# Substitutions in a Nanobody Directed at a Chloroflexota Ubiquitin-Like Domain

The target is a ubiquitin-like domain-containing protein from Chloroflexota.

Target sequence: MASIKVIIYDPTGSKKTPVELPGDVPMRRLIPALVSKMGLPTNQGANPITYRLDHRSSGKRLSDDESLADAGVQEDDILSLFPEVTAG

Starting nanobody, numbered sequentially along the chain: QVQLVESGGGLVQPGGSLRLSCAASGFTIIAADMGWYRQAPGKQRELVARFPFRGPPEYADSVKGRFTISGDNAKNTVYLQMNSLKPEDTAVYYCNAEDLVKFRTEKEWDYWGQGTQVTVSS

Here is the predicted structure of the unmutated complex.
């Protein structure tokens, strides 16, 4: 399984975490694992929080079915993690 | 702090069954490759069953058809159902978790339980 070294920016942009991620795992699985490892909240009151990753160099939001390899993410790329509060 | 706690081991007669549990805390099991390993006296630790993030469960040839790995995400627990046990299955069984997200500031990305003894004897 090929892995990719990237830098994750937290939702505030102040914490920059170098990580190694599997390149062939879709975002629907990778993002929850990342959120869990970073200790980020999954609820705001009664409302669930979901997260997205934005690929900084391309300006593209990674879709749930995409892997990092599918999106063309390269070594040392920056991925920004953003919360979305979903009302349902 | 990641913690893996195995349970369910014991003494059983040949042909019997046991179900091992590995309760995880400090992470969610969906964020890891979970597996079971065993070590018999005088032998090296060997893979028994692995629950890869992608694809079907993987088993050592010696246990295929007899052992089943499964998970319960709500209980954050992985199981090993062991049927048709043989004396050769006697070992300490260890739960292992390998993080899918590897912080490069860390030196280790896998965790081990303390093990549970399984003894298959007449």
């Amino acid at each position: 399984m090929a892995s990719i070294k990237v830098i994750i920016y937290d939702p505030t942009g102040s914490k920059k975490t170098p990580v190694e991620l599997p390149g062939d795992v879709p975002m629907r699985r990778l993002i929850p694992a990342l959120v869990s490892k970073m200790g980020l909240p999954t609820n705001q009151g009664a409302n669930p929080i979901t997260y997205r990753l934005d690929h900084r160099s391309s300006g593209k939001r990674l879709s749930d079915d995409e892997s990092l390899a599918d999106a063309g993410v390269q070594e040392d790329d920056i991925l920004s993690l953003f919360p979305e509060v979903t009302a349902g | 702090q990641v913690q893996l706690v195995e349970s369910g081991g014991g003494l059983v007669q040949p042909g019997g069954s046991l179900r091992l549990s590995c309760a995880a805390s400090g992470f969610t099991i969906i964020a890891a490759d979970m597996g079971w390993y065993r070590q018999a006296p005088g032998k090296q630790r060997e893979l028994v069953a692995r629950f890869p993030f992608r694809g079907p469960p993987e088993y050592a040839d010696s246990v295929k058809g007899r052992f089943t790995i499964s998970g319960d995400n709500a209980k954050n627990t992985v199981y090993l159902q062991m049927n048709s046990l043989k004396p050769e299955d006697t070992a300490v069984y260890y739960c292992n978790a390998e993080d899918l997200v590897k912080f490069r500031t860390e030196k280790e990305w896998d965790y081990w339980g303390q093990g549970t003894q399984v003894t298959v004897s007449s």

All structures and binding effects here are computed estimates that only experiments could confirm.

## Round 1: Arg104 to Tyr

Changing Arg104 to Tyr in CDR3 is expected to reduce affinity, so the starting design remains the baseline. Arginine lies against target Lys5, Pro18 and Val19 and hydrogen-bonds to the backbone of that strand region. With tyrosine, no reliable binding arrangement emerges; its bulky ring may fit poorly here.

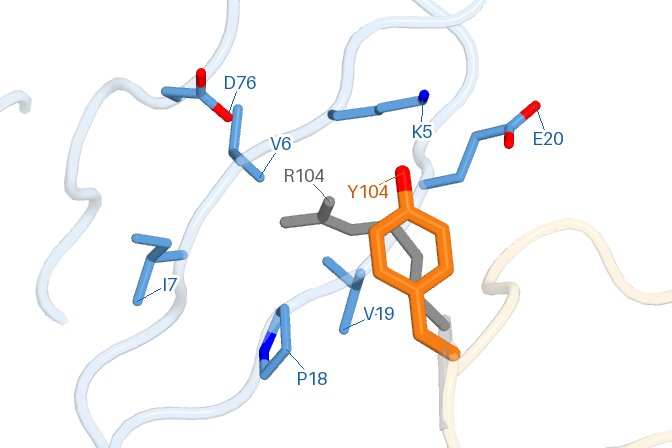
Arg104 to Tyr near target Lys5, Pro18 and Val19, with the old side chain gray, the new one orange and target residues blue. Only one of the repeated predictions is pictured each time, with dashes for its possible hydrogen bonds; only those that persist from model to model count as bonds in the text.

## Round 2: Lys102 to Leu

The variant with Lys102 to Leu in CDR3 ranks lower and is dropped. Lysine pairs its backbone with that of target Glu20, whereas the leucine variant cannot be placed with confidence. Leucine has the same backbone groups, so the lost positive charge beside Glu20 may matter.

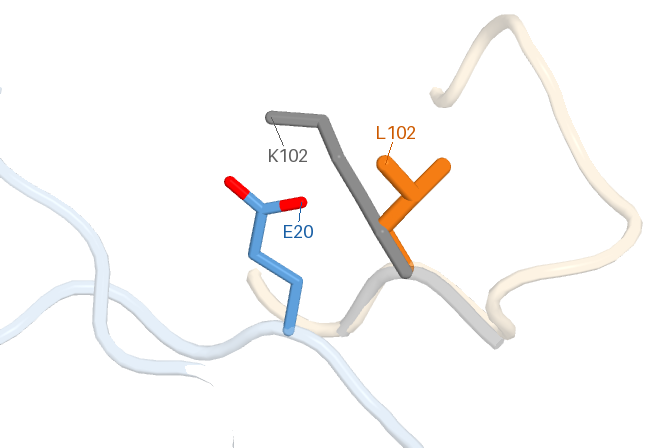
Lys102 to Leu beside target Glu20.

## Round 3: Asp99 to Glu

With Asp99 to Glu in CDR3, the nanobody is predicted to bind more tightly and becomes the baseline. Both acids form a salt bridge with target Lys37, but glutamate also rests against the lysine. Its extra methylene probably lets it reach this helix residue more comfortably.

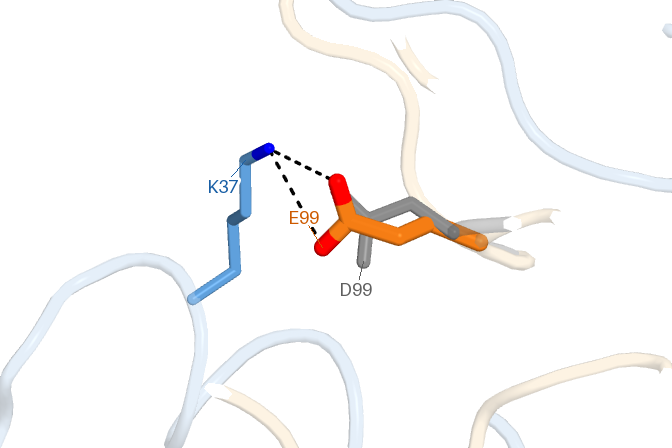
Asp99 to Glu beside target Lys37.

## Round 4: Thr28 to Glu, Pro52 to Leu, Phe103 to Leu

Together, Thr28 to Glu in CDR1, Pro52 to Leu in CDR2 and Phe103 to Leu in CDR3 are expected to enhance affinity, and all are carried forward. Glu28 hydrogen-bonds to target Ser36, which threonine only grazed. Position 52 has no lasting contact either way. Leu103 keeps phenylalanine's contact with target Lys37 but gives up Thr17, Val19 and Met38.

Elsewhere, nanobody Val101 reaches target Val19, and nanobody Arg54 moves from target Asp24 to the backbone of Asp65. No single substitution can be credited.

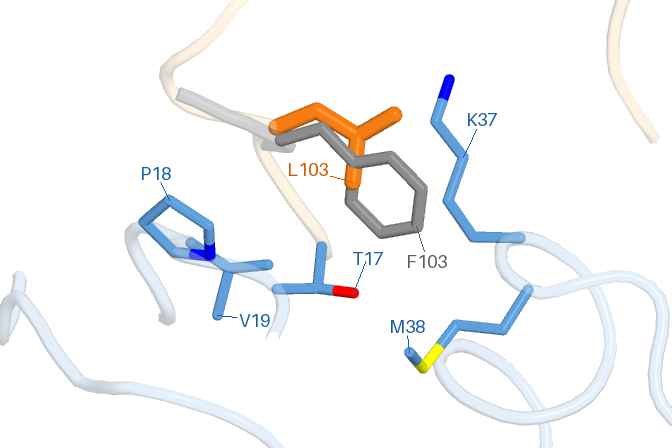
Phe103 to Leu among target Thr17, Val19, Lys37 and Met38.

## Round 5: Leu100 to Gly

Leu100 to Gly in CDR3 makes the nanobody far less likely to bind, by the model, and is discarded. Leucine covers Arg29 and Ala33 on the target helix; glycine merely brushes Glu20 and Pro22, and CDR1 loses its backbone hydrogen bonds to Arg29. Removing the side chain probably both empties a packing site and loosens the loop.

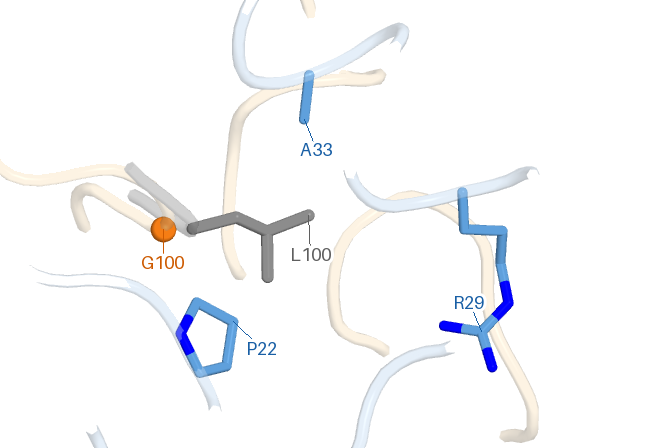
Leu100 to Gly with target Pro22, Arg29 and Ala33.

## Round 6: Ala32 to Asp

Replacing Ala32 with Asp in CDR1 ranks much lower, so alanine stays. Its backbone hydrogen-bonds to target Arg29, while aspartate makes no lasting contact. Nanobody Ile30 and Ala31 also lose contacts with the helix, suggesting that a larger, charged side chain displaces the loop.

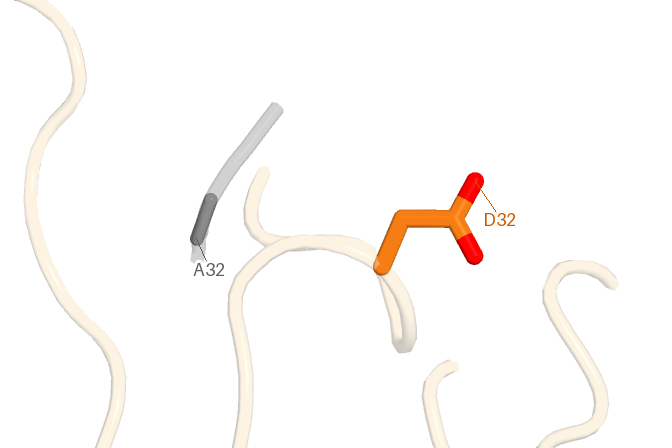
Ala32 to Asp, with the old binder laid onto the new pose and no target residue close enough to draw.

## Round 7: Arg54 to Asp

Arg54 to Asp in CDR2 is expected to enhance affinity greatly and gives the new baseline. Arginine touches target Pro26 and hydrogen-bonds to the backbone of Asp65. Aspartate has no persistent contact, yet nanobody Asp33 gains a salt bridge with target Arg29. Reversing the charge plausibly eases the approach to this basic patch, so a residue may help without touching the target.

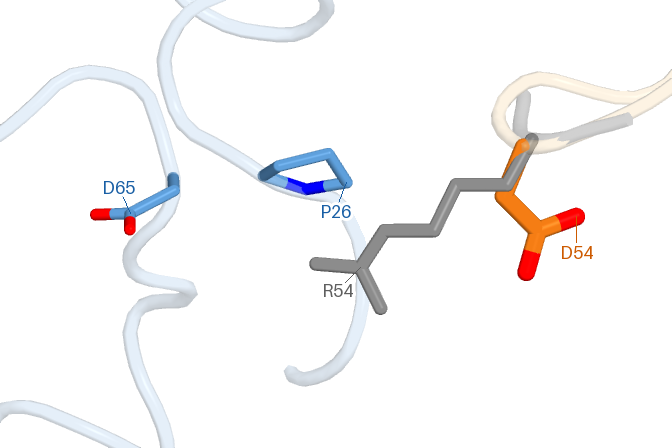
Arg54 to Asp with target Pro26 and Asp65.

## Round 8: Ile30 to Leu, Leu100 to Asp, Leu103 to Tyr

Combining Ile30 to Leu in CDR1 with Leu100 to Asp and Leu103 to Tyr in CDR3 ranks far lower, and none is kept. In the baseline, these positions contact target Arg29, Pro32, Ala33 and Lys37; the variant has no dependable placement. Losing hydrophobic packing at position 100 would fit round 5, but the three effects cannot be separated.

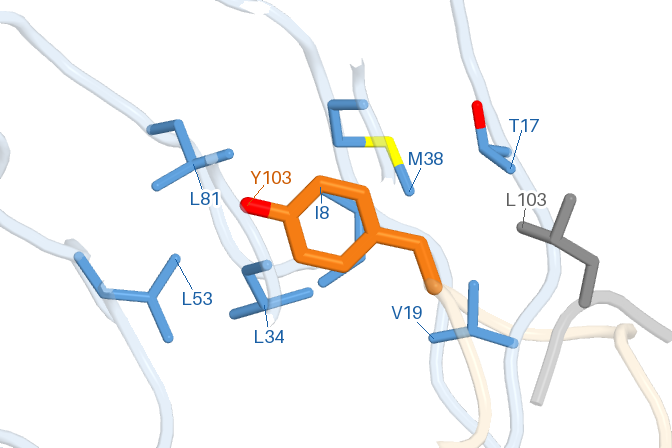
Leu103 to Tyr near target Thr17, Val19, Leu34 and Met38, with the variant laid onto the earlier design's pose.

## Round 9: Arg104 to Pro

Arg104 to Pro in CDR3 leaves predicted affinity about the same, and the baseline keeps arginine. Proline retains only the contact with target Pro18, giving up Lys5, Val19 and the hydrogen bonds. Those interactions therefore seem dispensable, or are offset by a stiffer loop. Tyrosine's result in round 1 more likely reflects its shape than the absence of arginine.

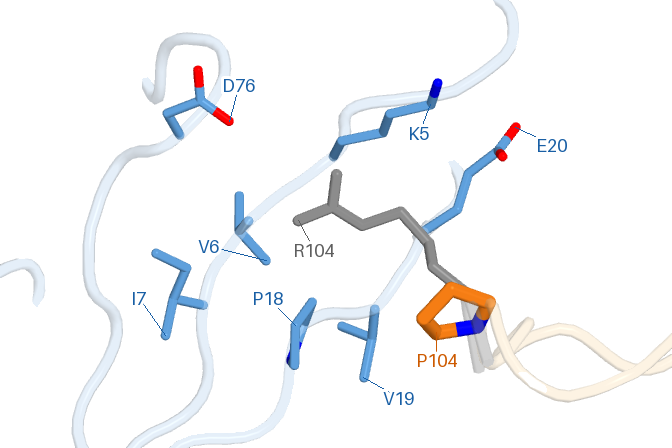
Arg104 to Pro near target Lys5, Pro18 and Val19.

## Round 10: Val101 to Trp

After Val101 to Trp in CDR3, the nanobody is predicted to bind much more weakly, so valine is retained. Valine nestles between target strand residues Val19 and Leu21 and helix residues Ala33, Leu34 and Lys37. Tryptophan shifts toward Thr17 and Met38, leaving Leu21 and Ala33. Although salt bridges appear nearby, nanobody Arg104 loses backbone bonds to target Pro18 and Val19, as if the large ring pries the loop away.

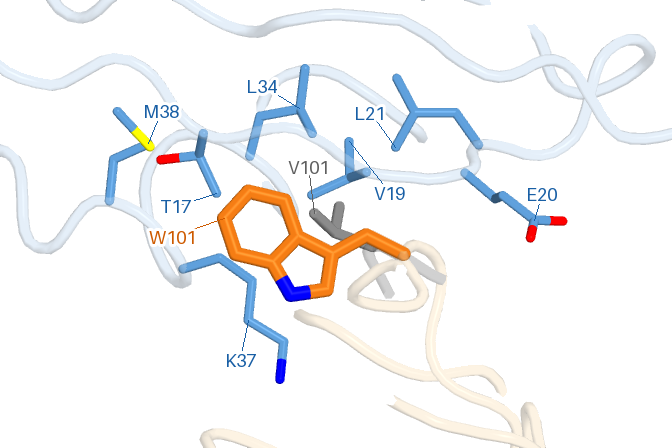
Val101 to Trp among target Val19, Leu21, Leu34, Lys37 and Met38.

## Round 11: Asp33 to Tyr, Phe53 to Met, Val101 to Ser

Asp33 to Tyr in CDR1, Phe53 to Met in CDR2 and Val101 to Ser in CDR3 jointly rank much lower and are set aside. Tyr33 forfeits the salt bridge with target Arg29. Met53 makes a backbone hydrogen bond to Arg29 but lacks phenylalanine's packing against Val25, Pro26 and Arg29. Ser101 bonds to the backbone of target Leu34 while leaving Val19, Leu21 and Ala33. Any of these losses could contribute.

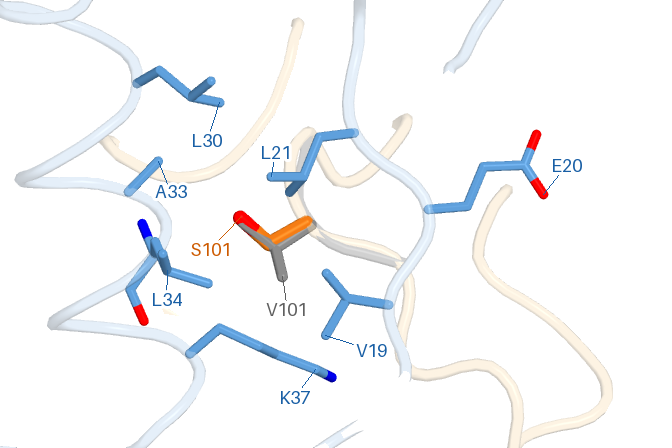
Val101 to Ser among target Val19, Leu21, Ala33, Leu34 and Lys37.

## Round 12: Ile29 to Ser

By the model, Ile29 to Ser in CDR1 is much less likely to bind, and the baseline stands. Isoleucine hardly meets the target, whereas serine hydrogen-bonds to the backbone of target Ser36. However, nanobody Glu28 and Ile30 lose their holds on the helix. Isoleucine may serve mainly to support the loop's shape.

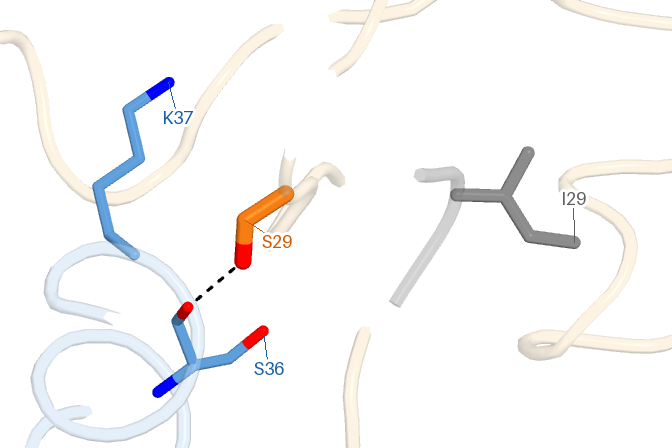
Ile29 to Ser near target Ser36 and Lys37, with the old binder laid onto the new pose.

## Round 13: Asp110 to Ala

Asp110 to Ala in CDR3 ranks about level with the baseline and is not adopted. Neither residue has a sustained target contact, so this charge appears to matter little.

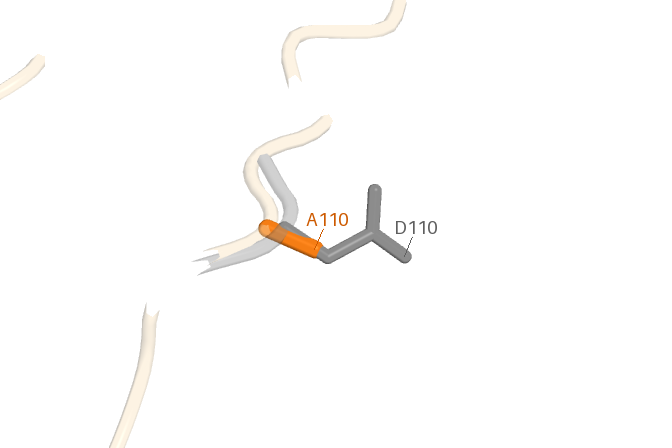
Asp110 to Ala, with no target residue close enough to draw.

## Round 14: Ala31 to Pro

A large reduction in affinity is expected from Ala31 to Pro in CDR1, which is rejected. Both residues rest on target Ala33, but with proline, nanobody Glu28, Ile30 and Ala32 lose contacts with target Ser36, Pro32 and Arg29, respectively. Proline's constrained backbone probably bends the loop out of register with the helix.

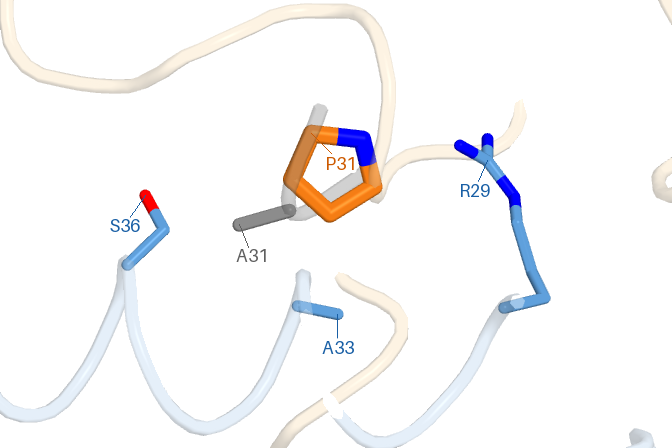
Ala31 to Pro near target Arg29, Ala33 and Ser36.

## Round 15: Ile29 to Asn

The Ile29 to Asn variant in CDR1 is predicted to bind far more weakly, so isoleucine stays. Asparagine gains packing and a backbone hydrogen bond with target Lys37, yet nanobody Glu28 and Ile30 lose the same contacts as in round 12. Both polar replacements thus point to a structural role for the hydrophobic side chain.

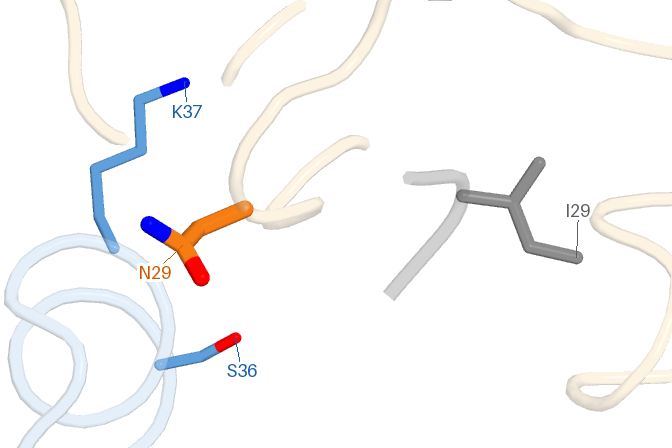
Ile29 to Asn near target Ser36 and Lys37, with the old binder laid onto the new pose.

## Round 16: Lys102 to Thr

Lys102 to Thr in CDR3 ranks far lower and is not kept. Threonine preserves the backbone pairing with target Glu20 but loses lysine's packing against it, and nanobody Arg104 loses its bond to the backbone of target Val19. Taken with round 2, this suggests that a long, positive side chain suits the acidic neighbor.

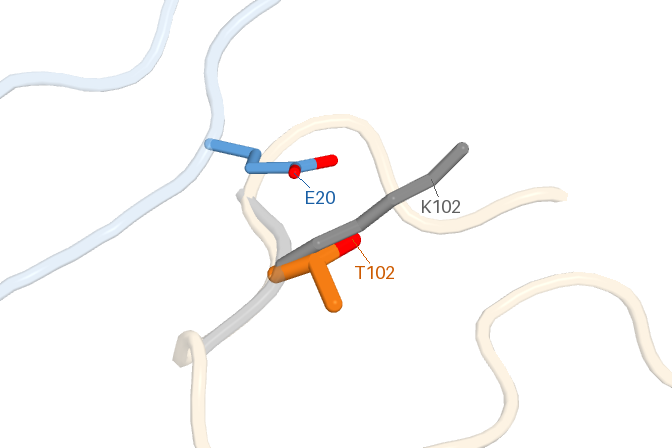
Lys102 to Thr beside target Glu20.

## Round 17: Glu28 to Ser, Glu99 to Asp, Arg104 to Pro

With Glu28 to Ser in CDR1 plus Glu99 to Asp and Arg104 to Pro in CDR3, predicted binding is much weaker, and the baseline is unchanged. Ser28 loses the hydrogen bond to target Ser36, Asp99 still forms a salt bridge with Lys37, and Pro104 touches only Pro18. Proline alone was neutral and aspartate ranked below glutamate earlier, so the shortened side chains are plausible causes, though the substitutions may interact.

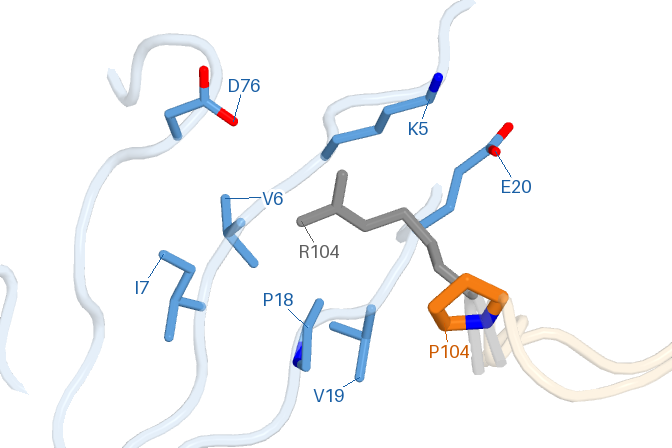
Arg104 to Pro near target Lys5, Pro18 and Val19.

## The final design

The best design comes from round 7 and ranks far higher than the start, with a confidently predicted interface. It carries Thr28 to Glu, Pro52 to Leu, Arg54 to Asp, Asp99 to Glu and Phe103 to Leu.

Final sequence: QVQLVESGGGLVQPGGSLRLSCAASGFEIIAADMGWYRQAPGKQRELVARFLFDGPPEYADSVKGRFTISGDNAKNTVYLQMNSLKPEDTAVYYCNAEELVKLRTEKEWDYWGQGTQVTVSS

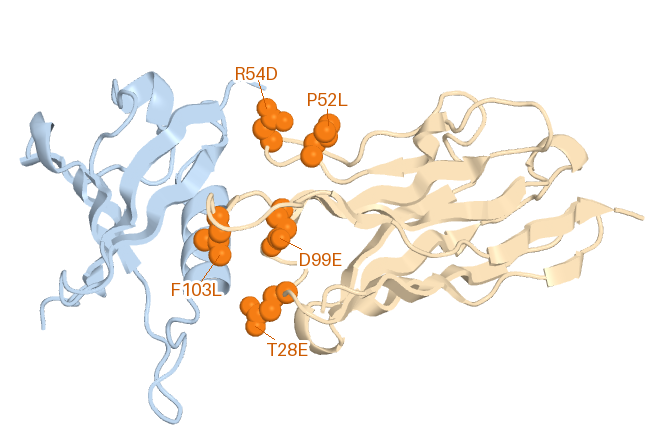
The whole final complex, with the target pale blue, the binder pale orange and side chains that differ from the start as orange spheres.

## What the target wants from a binder

The predictions favor a binder that covers the target's helix and neighboring strand with well-fitted hydrophobic side chains: compact Val101 between the two, and Leu100 on the helix. Phe53 adds packing around target Val25 and Pro26, though it is never tested alone.

Around this core, they favor complementary charges: Glu99 toward target Lys37, which nanobody Glu106 also engages, Lys102 beside target Glu20, and Asp rather than Arg at position 54, which accompanies the salt bridge from Asp33 to target Arg29. CDR1 fares best with hydrophobic Ile29 and small Ala31 and Ala32, an arrangement that keeps Glu28 and Ile30 on the helix.

The model disfavors bulky aromatics at nanobody positions 101 and 104, glycine at 100, leucine or threonine at 102, polar residues at 29, proline at 31 and aspartate at 32. Proline at 104 and alanine at 110 are each tolerated alone. A new local contact is a poor trade when it displaces the rest of a loop.